Scientist: The target is a TrbG/VirB9 family P-type conjugative transfer protein from an unclassified Rickettsia, possibly just one domain of it: MMKFKKFLQLLSLFLFIDITHAYDINHIGYGKEIPLTKDYRIRQYLYNPNEIFLLVIHHGFQSYIEVEKSEAIQTISLGDSYSWSINVLDNRVFIKSLEKYLQTNMTIITNKRIYQFDLVSKELDEYKERDFVYAIKFSYL

The starting design is a 70-residue minibinder: MKAVFVNEFEGKYYAIILDLDTDELIEVPAERFEDEDGNIYYRFEYEGKVYDKYDTEEGVEPLDSLKEVS

Here is the predicted structure of the unmutated complex.
């Protein structure tokens, strides 16, 4: 997270292009993908309890979040549960958006960890398939 | 155990078969049909068997819960 001090310092310099960008990125604080998979539709992140992870769901498409094999999923809480379908199989949470253009937060509580996500539903555009996500997986320290 | 769900890429449908024990994921071609009641289902072949998977809000289901067509 970028500190307020850096934001204030950069704001005092008239020509800074990155002031708002740097502040927004640090303030939002999404976890960063680790490029460990051959298929970019399978995203891997380093687990950190102080980070929120972004999952983009395309309407009409199913994605899943995989927690550690030994974890038991206990609770899934959504800020808006109306327009999302959630199914748990083993250590995986399968997610499908029932409507387009949604955003909500989601918390997964397991016997070992708490995971926090922002869920975004978009329509799949044939020209922007790079944003497509099949799965989110985690590495653990 | 294996789970199955259906996704669309470039106007084509695929049954996605995920082995929950090994994390192996296979994409198999699927064809979309509509039955006489208007329900949508997807037909695919896997390991010599043909399955029909109905389009549901849940999406994913165990492979062995599907009715084998042939």
């Amino acid at each position: 997270m970028m500190k307020f001090k850096k934001f204030l310092q950069l704001l005092s310099l008239f020509l800074f292009i990155d002031i708002t960008h740097a502040y927004d990125i640090n303030h939002i604080g999404y976890g960063k993908e680790i490029p460990l998979t051959k298929d970019y539709r399978i995203r891997q992140y380093l687990y950190n309890p102080n980070e929120i992870f972004l999952l983009v769901i395309h309407h009409g498409f199913q994605s899943y979040i995989e927690v550690e094999k030994s974890e038991a999923i206990q609770t899934i809480s959504l800020g808006d549960s109306y327009s999302w379908s959630i199914n748990v199989l083993d250590n995986r949470v399968f997610i499908k958006s029932l409507e387009k253009y949604l955003q909500t937060n989601m918390t997964i509580i397991t016997n070992k960890r708490i995971y926090q996500f922002d869920l975004v539903s978009k329509e799949l555009d044939e020209y922007k398939e790079r944003d497509f996500v099949y799965a989110i997986k985690f590495s653990y320290l | 155990m294996k789970a199955v769900f259906v996704n669309e890429f470039e106007g084509k449908y695929y049954a996605i078969i995920l082995d929950l024990d090994t994390d192996e994921l296979i994409e198999v071609p699927a064809e979309r049909f509509e039955d006489e009641d208007g329900n949508i289902y997807y037909r695919f072949e896997y390991e010599g068997k043909v399955y029909d998977k109905y389009d549901t809000e849940e999406g994913v289901e165990p492979l062995d819960s599907l009715k084998e067509v042939s």

Where do they meet?

Colleague: Mostly on the target's strands, which present aromatic Phe61, Tyr64, Phe94 and Tyr134, polar Gln62 and Asn87, and basic Arg92, Lys96 and Lys137. The binder uses its first three strands and two loops. Every structure and binding verdict here comes from computation, not experiment. Each variant is compared with the template, the best design so far.

Scientist: Take L20V, in the loop after the binder's second strand. Is it a stronger or weaker binder than the template?

Colleague: Weaker, by prediction. Leu20 lies against the target's Arg92, and its backbone hydrogen-bonds to Arg92 and Lys69. The variant has no reliable placement, so its contacts are unknown. Valine is shorter and branches right beside the backbone, which may suit this loop poorly.

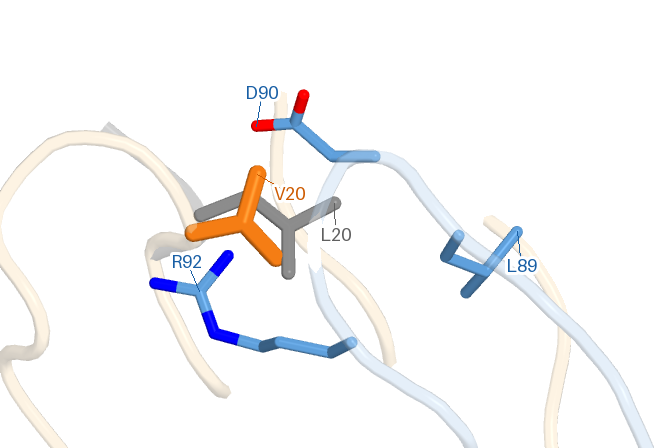
L20V overlaid on the earlier design's pose, with the old side chain gray, the new one orange and the target's Leu89, Asp90 and Arg92 blue. Throughout, dashed lines are the polar contacts of just the one model drawn; some don't hold up in repeat predictions, and the text doesn't count them.

Scientist: Does V60F, in the binder's later loop, still hold onto the target as well?

Colleague: No, it is predicted to hold less well. Val60 nestles among the target's Gln62, Asn87, Leu89 and Phe94, with a backbone hydrogen bond to Gln62. The variant's pose is uncertain, but a phenyl ring may simply be too big for that space.

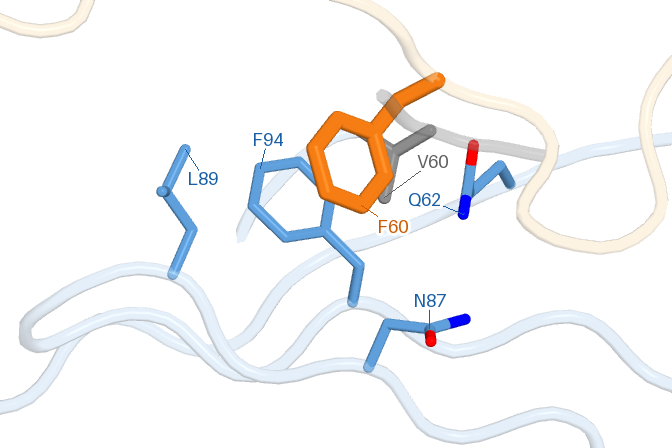
V60F with the target's Gln62, Asn87, Leu89 and Phe94.

Scientist: Would L18Y, on the second strand, help or hurt?

Colleague: It is expected to hurt badly. Leu18 rests against the target's Tyr64 and Phe94, a good hydrophobic match. No dependable pose emerges with tyrosine. I suspect its rigid ring and hydroxyl are hard to fit where leucine sits.

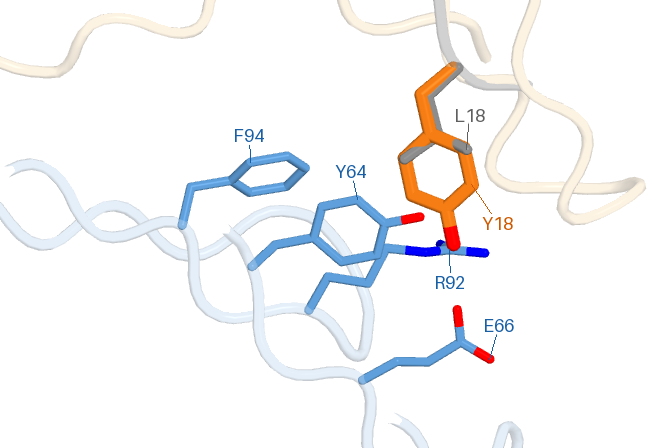
L18Y overlaid on the earlier design's pose, near the target's Tyr64, Glu66, Arg92 and Phe94.

Scientist: Is D23W, on the third strand, stronger or weaker?

Colleague: Much weaker in the prediction. Asp23 forms salt bridges with the target's Arg92 and Lys137, although it also sits near the like-charged Glu66. Tryptophan cannot form those bridges, a plausible cause, though the variant's placement is too doubtful to confirm it.

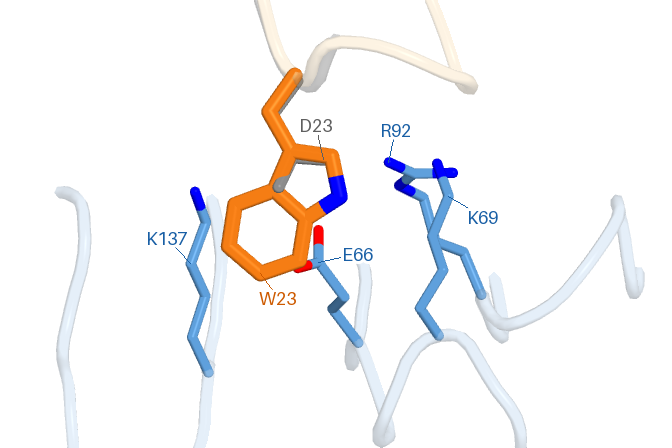
D23W overlaid on the earlier design's pose, near the target's Glu66, Lys69, Arg92 and Lys137.

Scientist: Does D23I keep its grip on the target?

Colleague: No, its predicted grip is far poorer, again without a trustworthy pose. Isoleucine is smaller than tryptophan and generally comfortable in strands, yet it also leaves Arg92 and Lys137 without their acidic partner. That points toward charge rather than bulk alone.

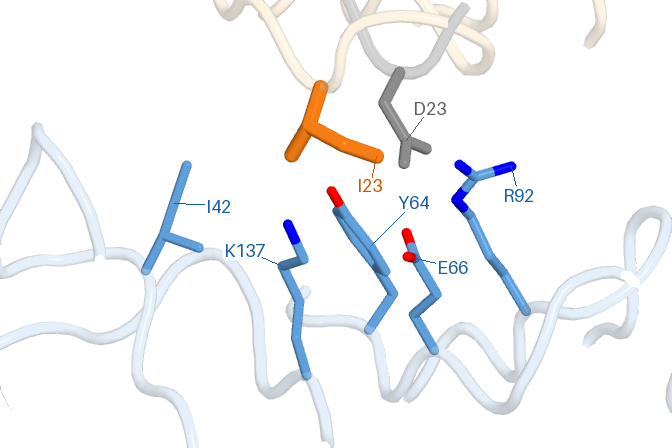
D23I with the target's Tyr64, Glu66, Arg92 and Lys137.

Scientist: Would L20I help or hurt the interaction?

Colleague: Hurt, the prediction says. Ile20 keeps the packing and backbone hydrogen bond with the target's Arg92 but loses the bond to Lys69, and the binder's Phe5 slips off the target's Tyr134. Isoleucine and valine both branch at the beta carbon, so this loop may prefer leucine's more distant branch.

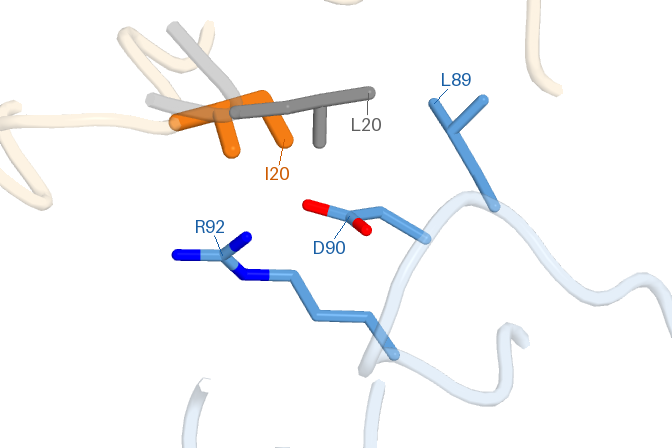
L20I with the target's Leu89, Asp90 and Arg92.

Scientist: What about G59E in the later loop, stronger or weaker?

Colleague: Far weaker, as modelled. Gly59 only grazes the target's Gln62 and Lys96, and the variant cannot be placed with confidence. Glycine permits backbone angles that other residues resist, so it may shape the loop for its neighbours' hydrogen bonds.

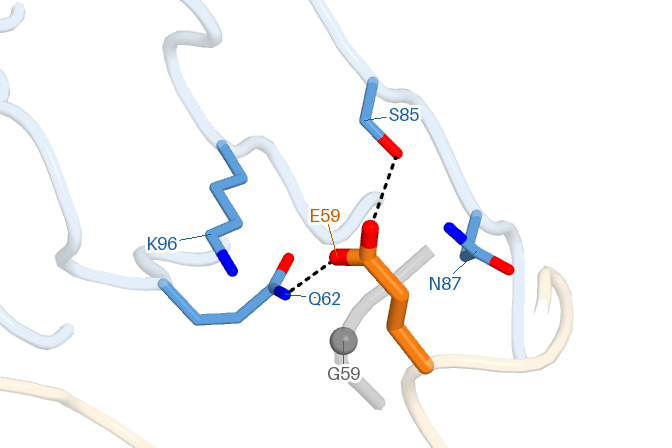
G59E with the target's Gln62, Ser85, Asn87 and Lys96.

Scientist: Next door, does E58L hold on as well as before?

Colleague: No, it is computed to hold less well. Glu58 lies against the target's Asn87 and makes a backbone hydrogen bond to Gln62, whereas Leu58 merely brushes both. A hydrophobic side chain probably has little to offer these polar partners.

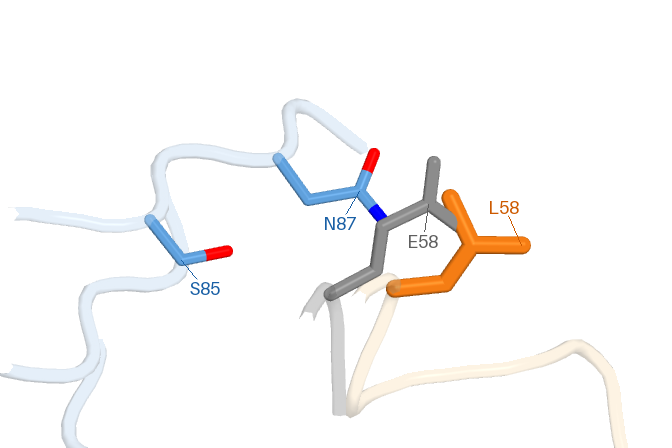
E58L with the target's Ser85 and Asn87.

Scientist: Would I16L, on the second strand, help or hurt?

Colleague: It is predicted to help greatly, and this variant becomes the template. Both side chains meet the target's Tyr134, so the differences lie nearby. The binder's Phe5 trades Tyr134 for Tyr64, Leu18 gains Arg92, and Phe9 leaves Phe61 and Tyr134. Moving the branch point may let the surfaces settle together better, but these swaps don't explain so large a gain.

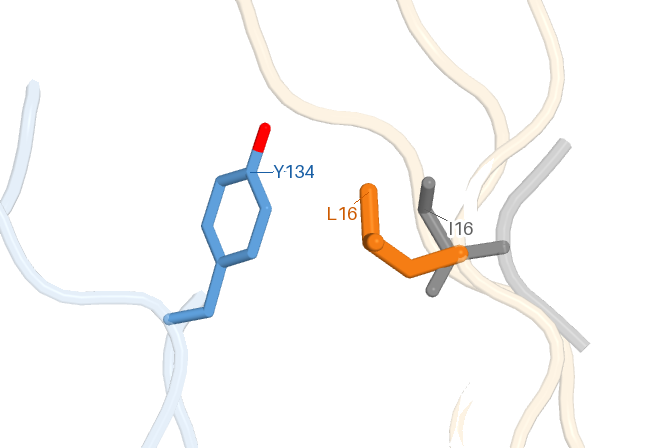
I16L with the target's Tyr134.

Scientist: With Leu16 in place, is D23N stronger or weaker?

Colleague: Much weaker, by prediction. Asparagine keeps nearly the same shape and hydrogen-bonds to the target's Glu66 and Arg92. The repulsion from Glu66 disappears, but so do both salt bridges. Farther off, the binder's Glu8 loses the target's Phe61, and Phe9 loses Arg41. With tryptophan and isoleucine also faring badly, the negative charge looks like the common factor.

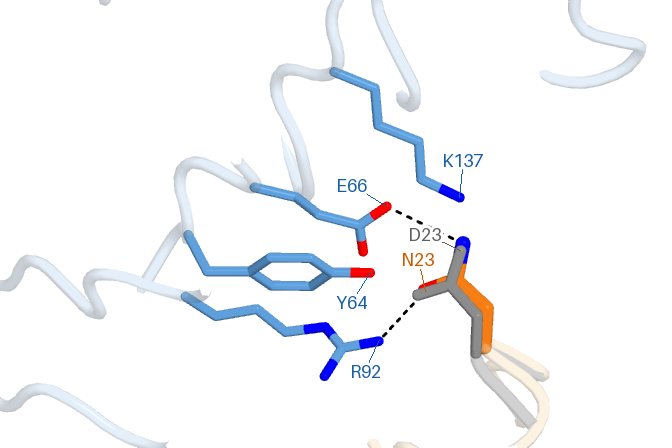
D23N with the target's Tyr64, Glu66, Arg92 and Lys137.

Scientist: Does L18I hold onto the target as well as the template does?

Colleague: No, far less well in the prediction. Ile18 meets the target's Tyr64 and Arg92, just as Leu18 now does. The binder's Leu25 gains Tyr134, while Glu8 loses Phe61 and Phe9 loses Arg41. The local contacts don't account for the drop. Together with the tyrosine result, it suggests that leucine's exact shape matters.

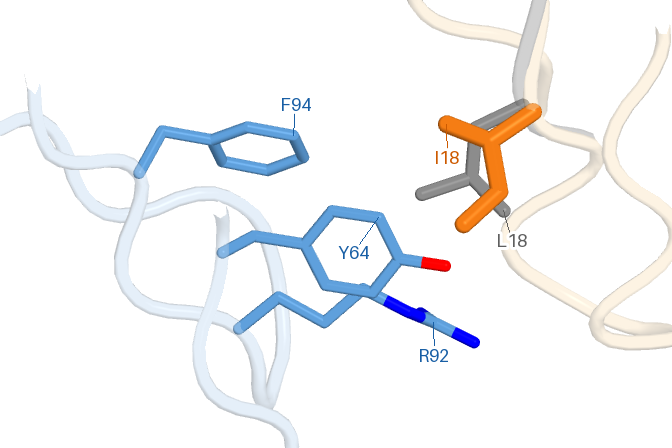
L18I with the target's Tyr64, Arg92 and Phe94.

Scientist: Would G59I help or hurt?

Colleague: It is expected to hurt severely. Where glycine hardly touches anything, Ile59 presses on the target's Gln62, Ser85, Asn87, Phe94, Ile95 and Lys96, with backbone hydrogen bonds to Gln62 and Asn87. But distant contacts shift too: the binder's Asn7 loses Tyr134, Glu8 loses Phe61, and Phe9 trades Arg41 for Leu124. Like glutamate, isoleucine may disturb a loop that needs glycine. More contacts need not mean a better fit.

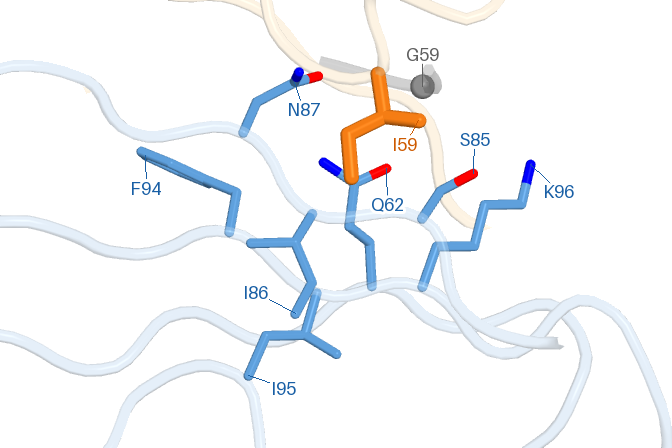
G59I with the target's Gln62, Ser85, Asn87, Phe94, Ile95 and Lys96.

Scientist: Is V60A a stronger or weaker binder?

Colleague: Weaker, as computed. Ala60 keeps the target's Phe94 and the backbone bond to Gln62, and adds one to Asn87 as the binder's Glu58 loses its own. However, it gives up valine's packing against Gln62 and Leu89. Alanine seems to underfill a space that phenylalanine may overfill.

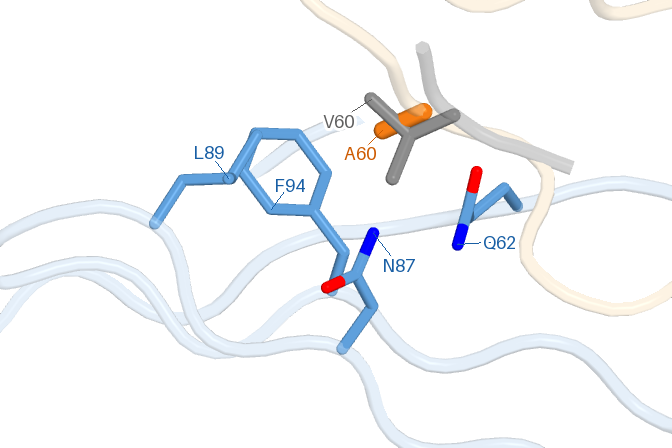
V60A with the target's Gln62, Asn87, Leu89 and Phe94.

Scientist: Does Y42V, on the fifth strand, hold on as well?

Colleague: No, predicted binding falls sharply, and no credible pose emerges. Tyr42 only skims the target's Phe61, so direct contact doesn't explain it. Its ring might support the binder's own fold or the neighbouring side chains that face the target.

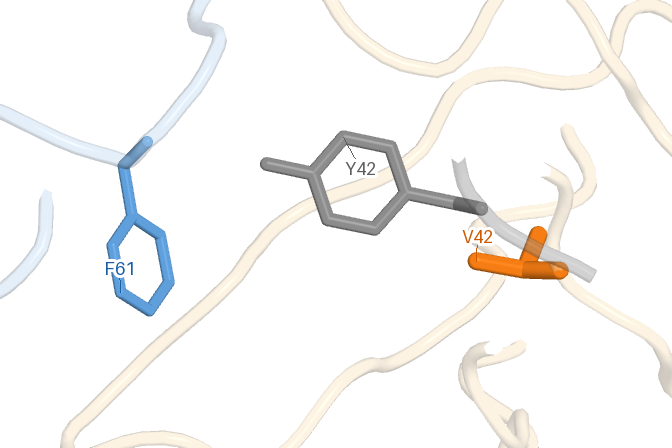
Y42V with the target's Phe61.

Scientist: Would E8R, on the first strand, help or hurt?

Colleague: Help, according to the prediction, so Arg8 joins Leu16 in the template. Glu8 lies against the target's His58 and Phe61. Arginine keeps Phe61 and exchanges His58 for Leu124, while the binder's Leu25 gains Tyr134. No new salt bridge appears. Its longer chain may cover this hydrophobic patch better, and its positive charge may suit the aromatic ring.

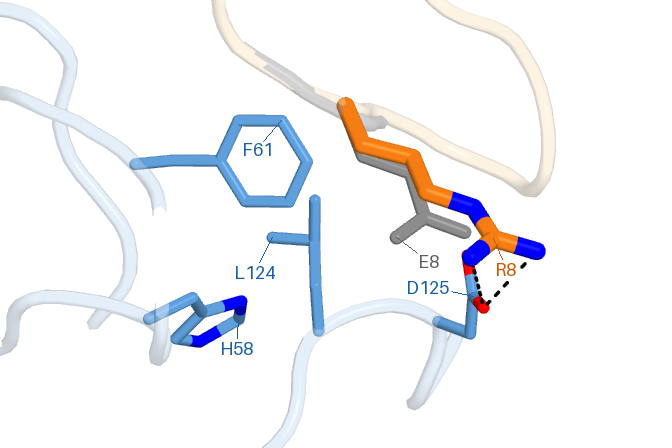
E8R with the target's His58, Phe61, Leu124 and Asp125.

Scientist: Right beside it, is N7D stronger or weaker?

Colleague: Far weaker in the model. Asn7 sits among the target's Phe61, Phe132 and Tyr134 and hydrogen-bonds to the backbone of Gln62. Asp7 bonds to His58 instead, and both it and the binder's Phe9 lose Phe132. Aspartate lacks the amide's hydrogen-bond donor, and tucking a negative charge among aromatic rings is probably costly.

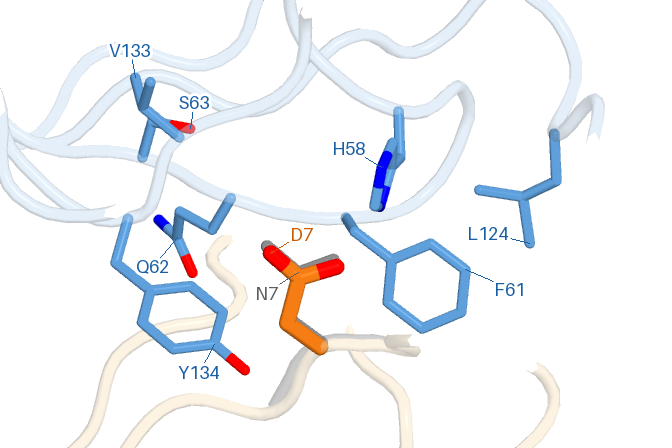
N7D with the target's His58, Phe61, Gln62 and Tyr134.

Scientist: Does D19T, on the second strand, still hold onto the target as well?

Colleague: Yes, about as well by prediction, and the template keeps Asp19. Either residue makes only glancing contact with the target's Arg92. Unlike Asp23, this aspartate forms no salt bridge with the target, which may be why its charge is dispensable.

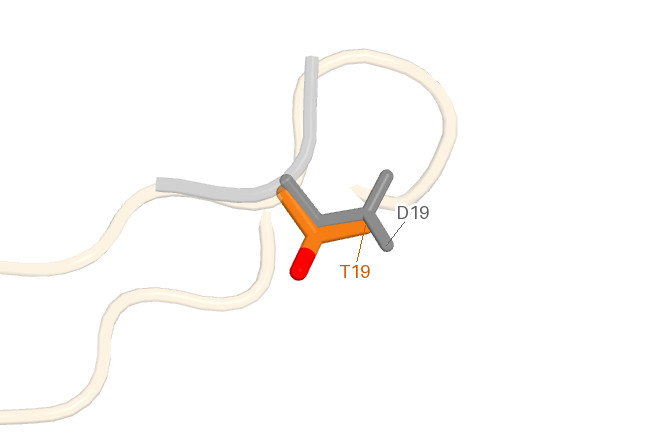
D19T, with no target residue close enough to be drawn.

Scientist: Which design comes out best overall?

Colleague: The one carrying E8R+I16L. It is predicted to bind far better than the start, with a confidently modelled interface: MKAVFVNRFEGKYYALILDLDTDELIEVPAERFEDEDGNIYYRFEYEGKVYDKYDTEEGVEPLDSLKEVS

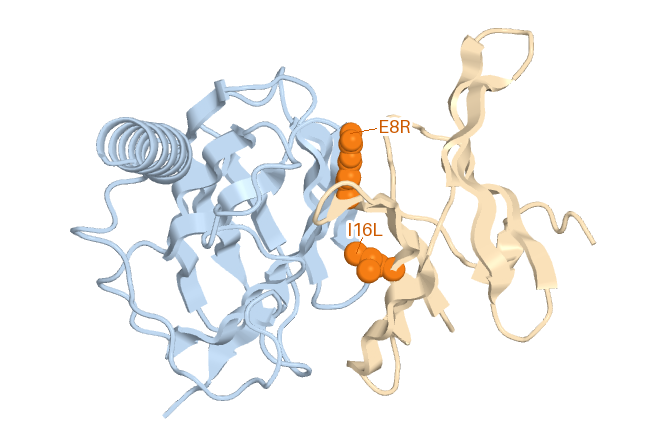
The final complex, with the target pale blue, the binder pale orange and the side chains changed by E8R+I16L as orange spheres.

Scientist: So what does this target want from a binder?

Colleague: The predictions favor closely fitted hydrophobic side chains with well-placed polar anchors. They prefer leucine at binder position 16 against the target's Tyr134, at 18 against Tyr64 and Arg92, and at 20 beside Arg92. Position 60 suits mid-sized valine against Leu89 and Phe94. On the first strand, they favor neutral Asn7 bonding to the target's Gln62 backbone and long Arg8 across Phe61 and Leu124.

Binder position 23 wants a negative charge for the target's Arg92 and Lys137. The modelled interface also includes the binder's Phe5 and Phe9 on aromatic patches, and salt bridges from Glu27 to the target's Arg41 and Asp55 to Lys96, though none of these is tested by mutation.

Scientist: And what should a designer avoid?

Colleague: The predictions disfavor beta-branched replacements for those leucines, a ring at 18, a much larger or smaller residue at 60, neutralizing 23, an acid at 7, and leucine in place of polar Glu58. They also favor keeping Gly59 and Tyr42, which seem to matter despite hardly touching the target.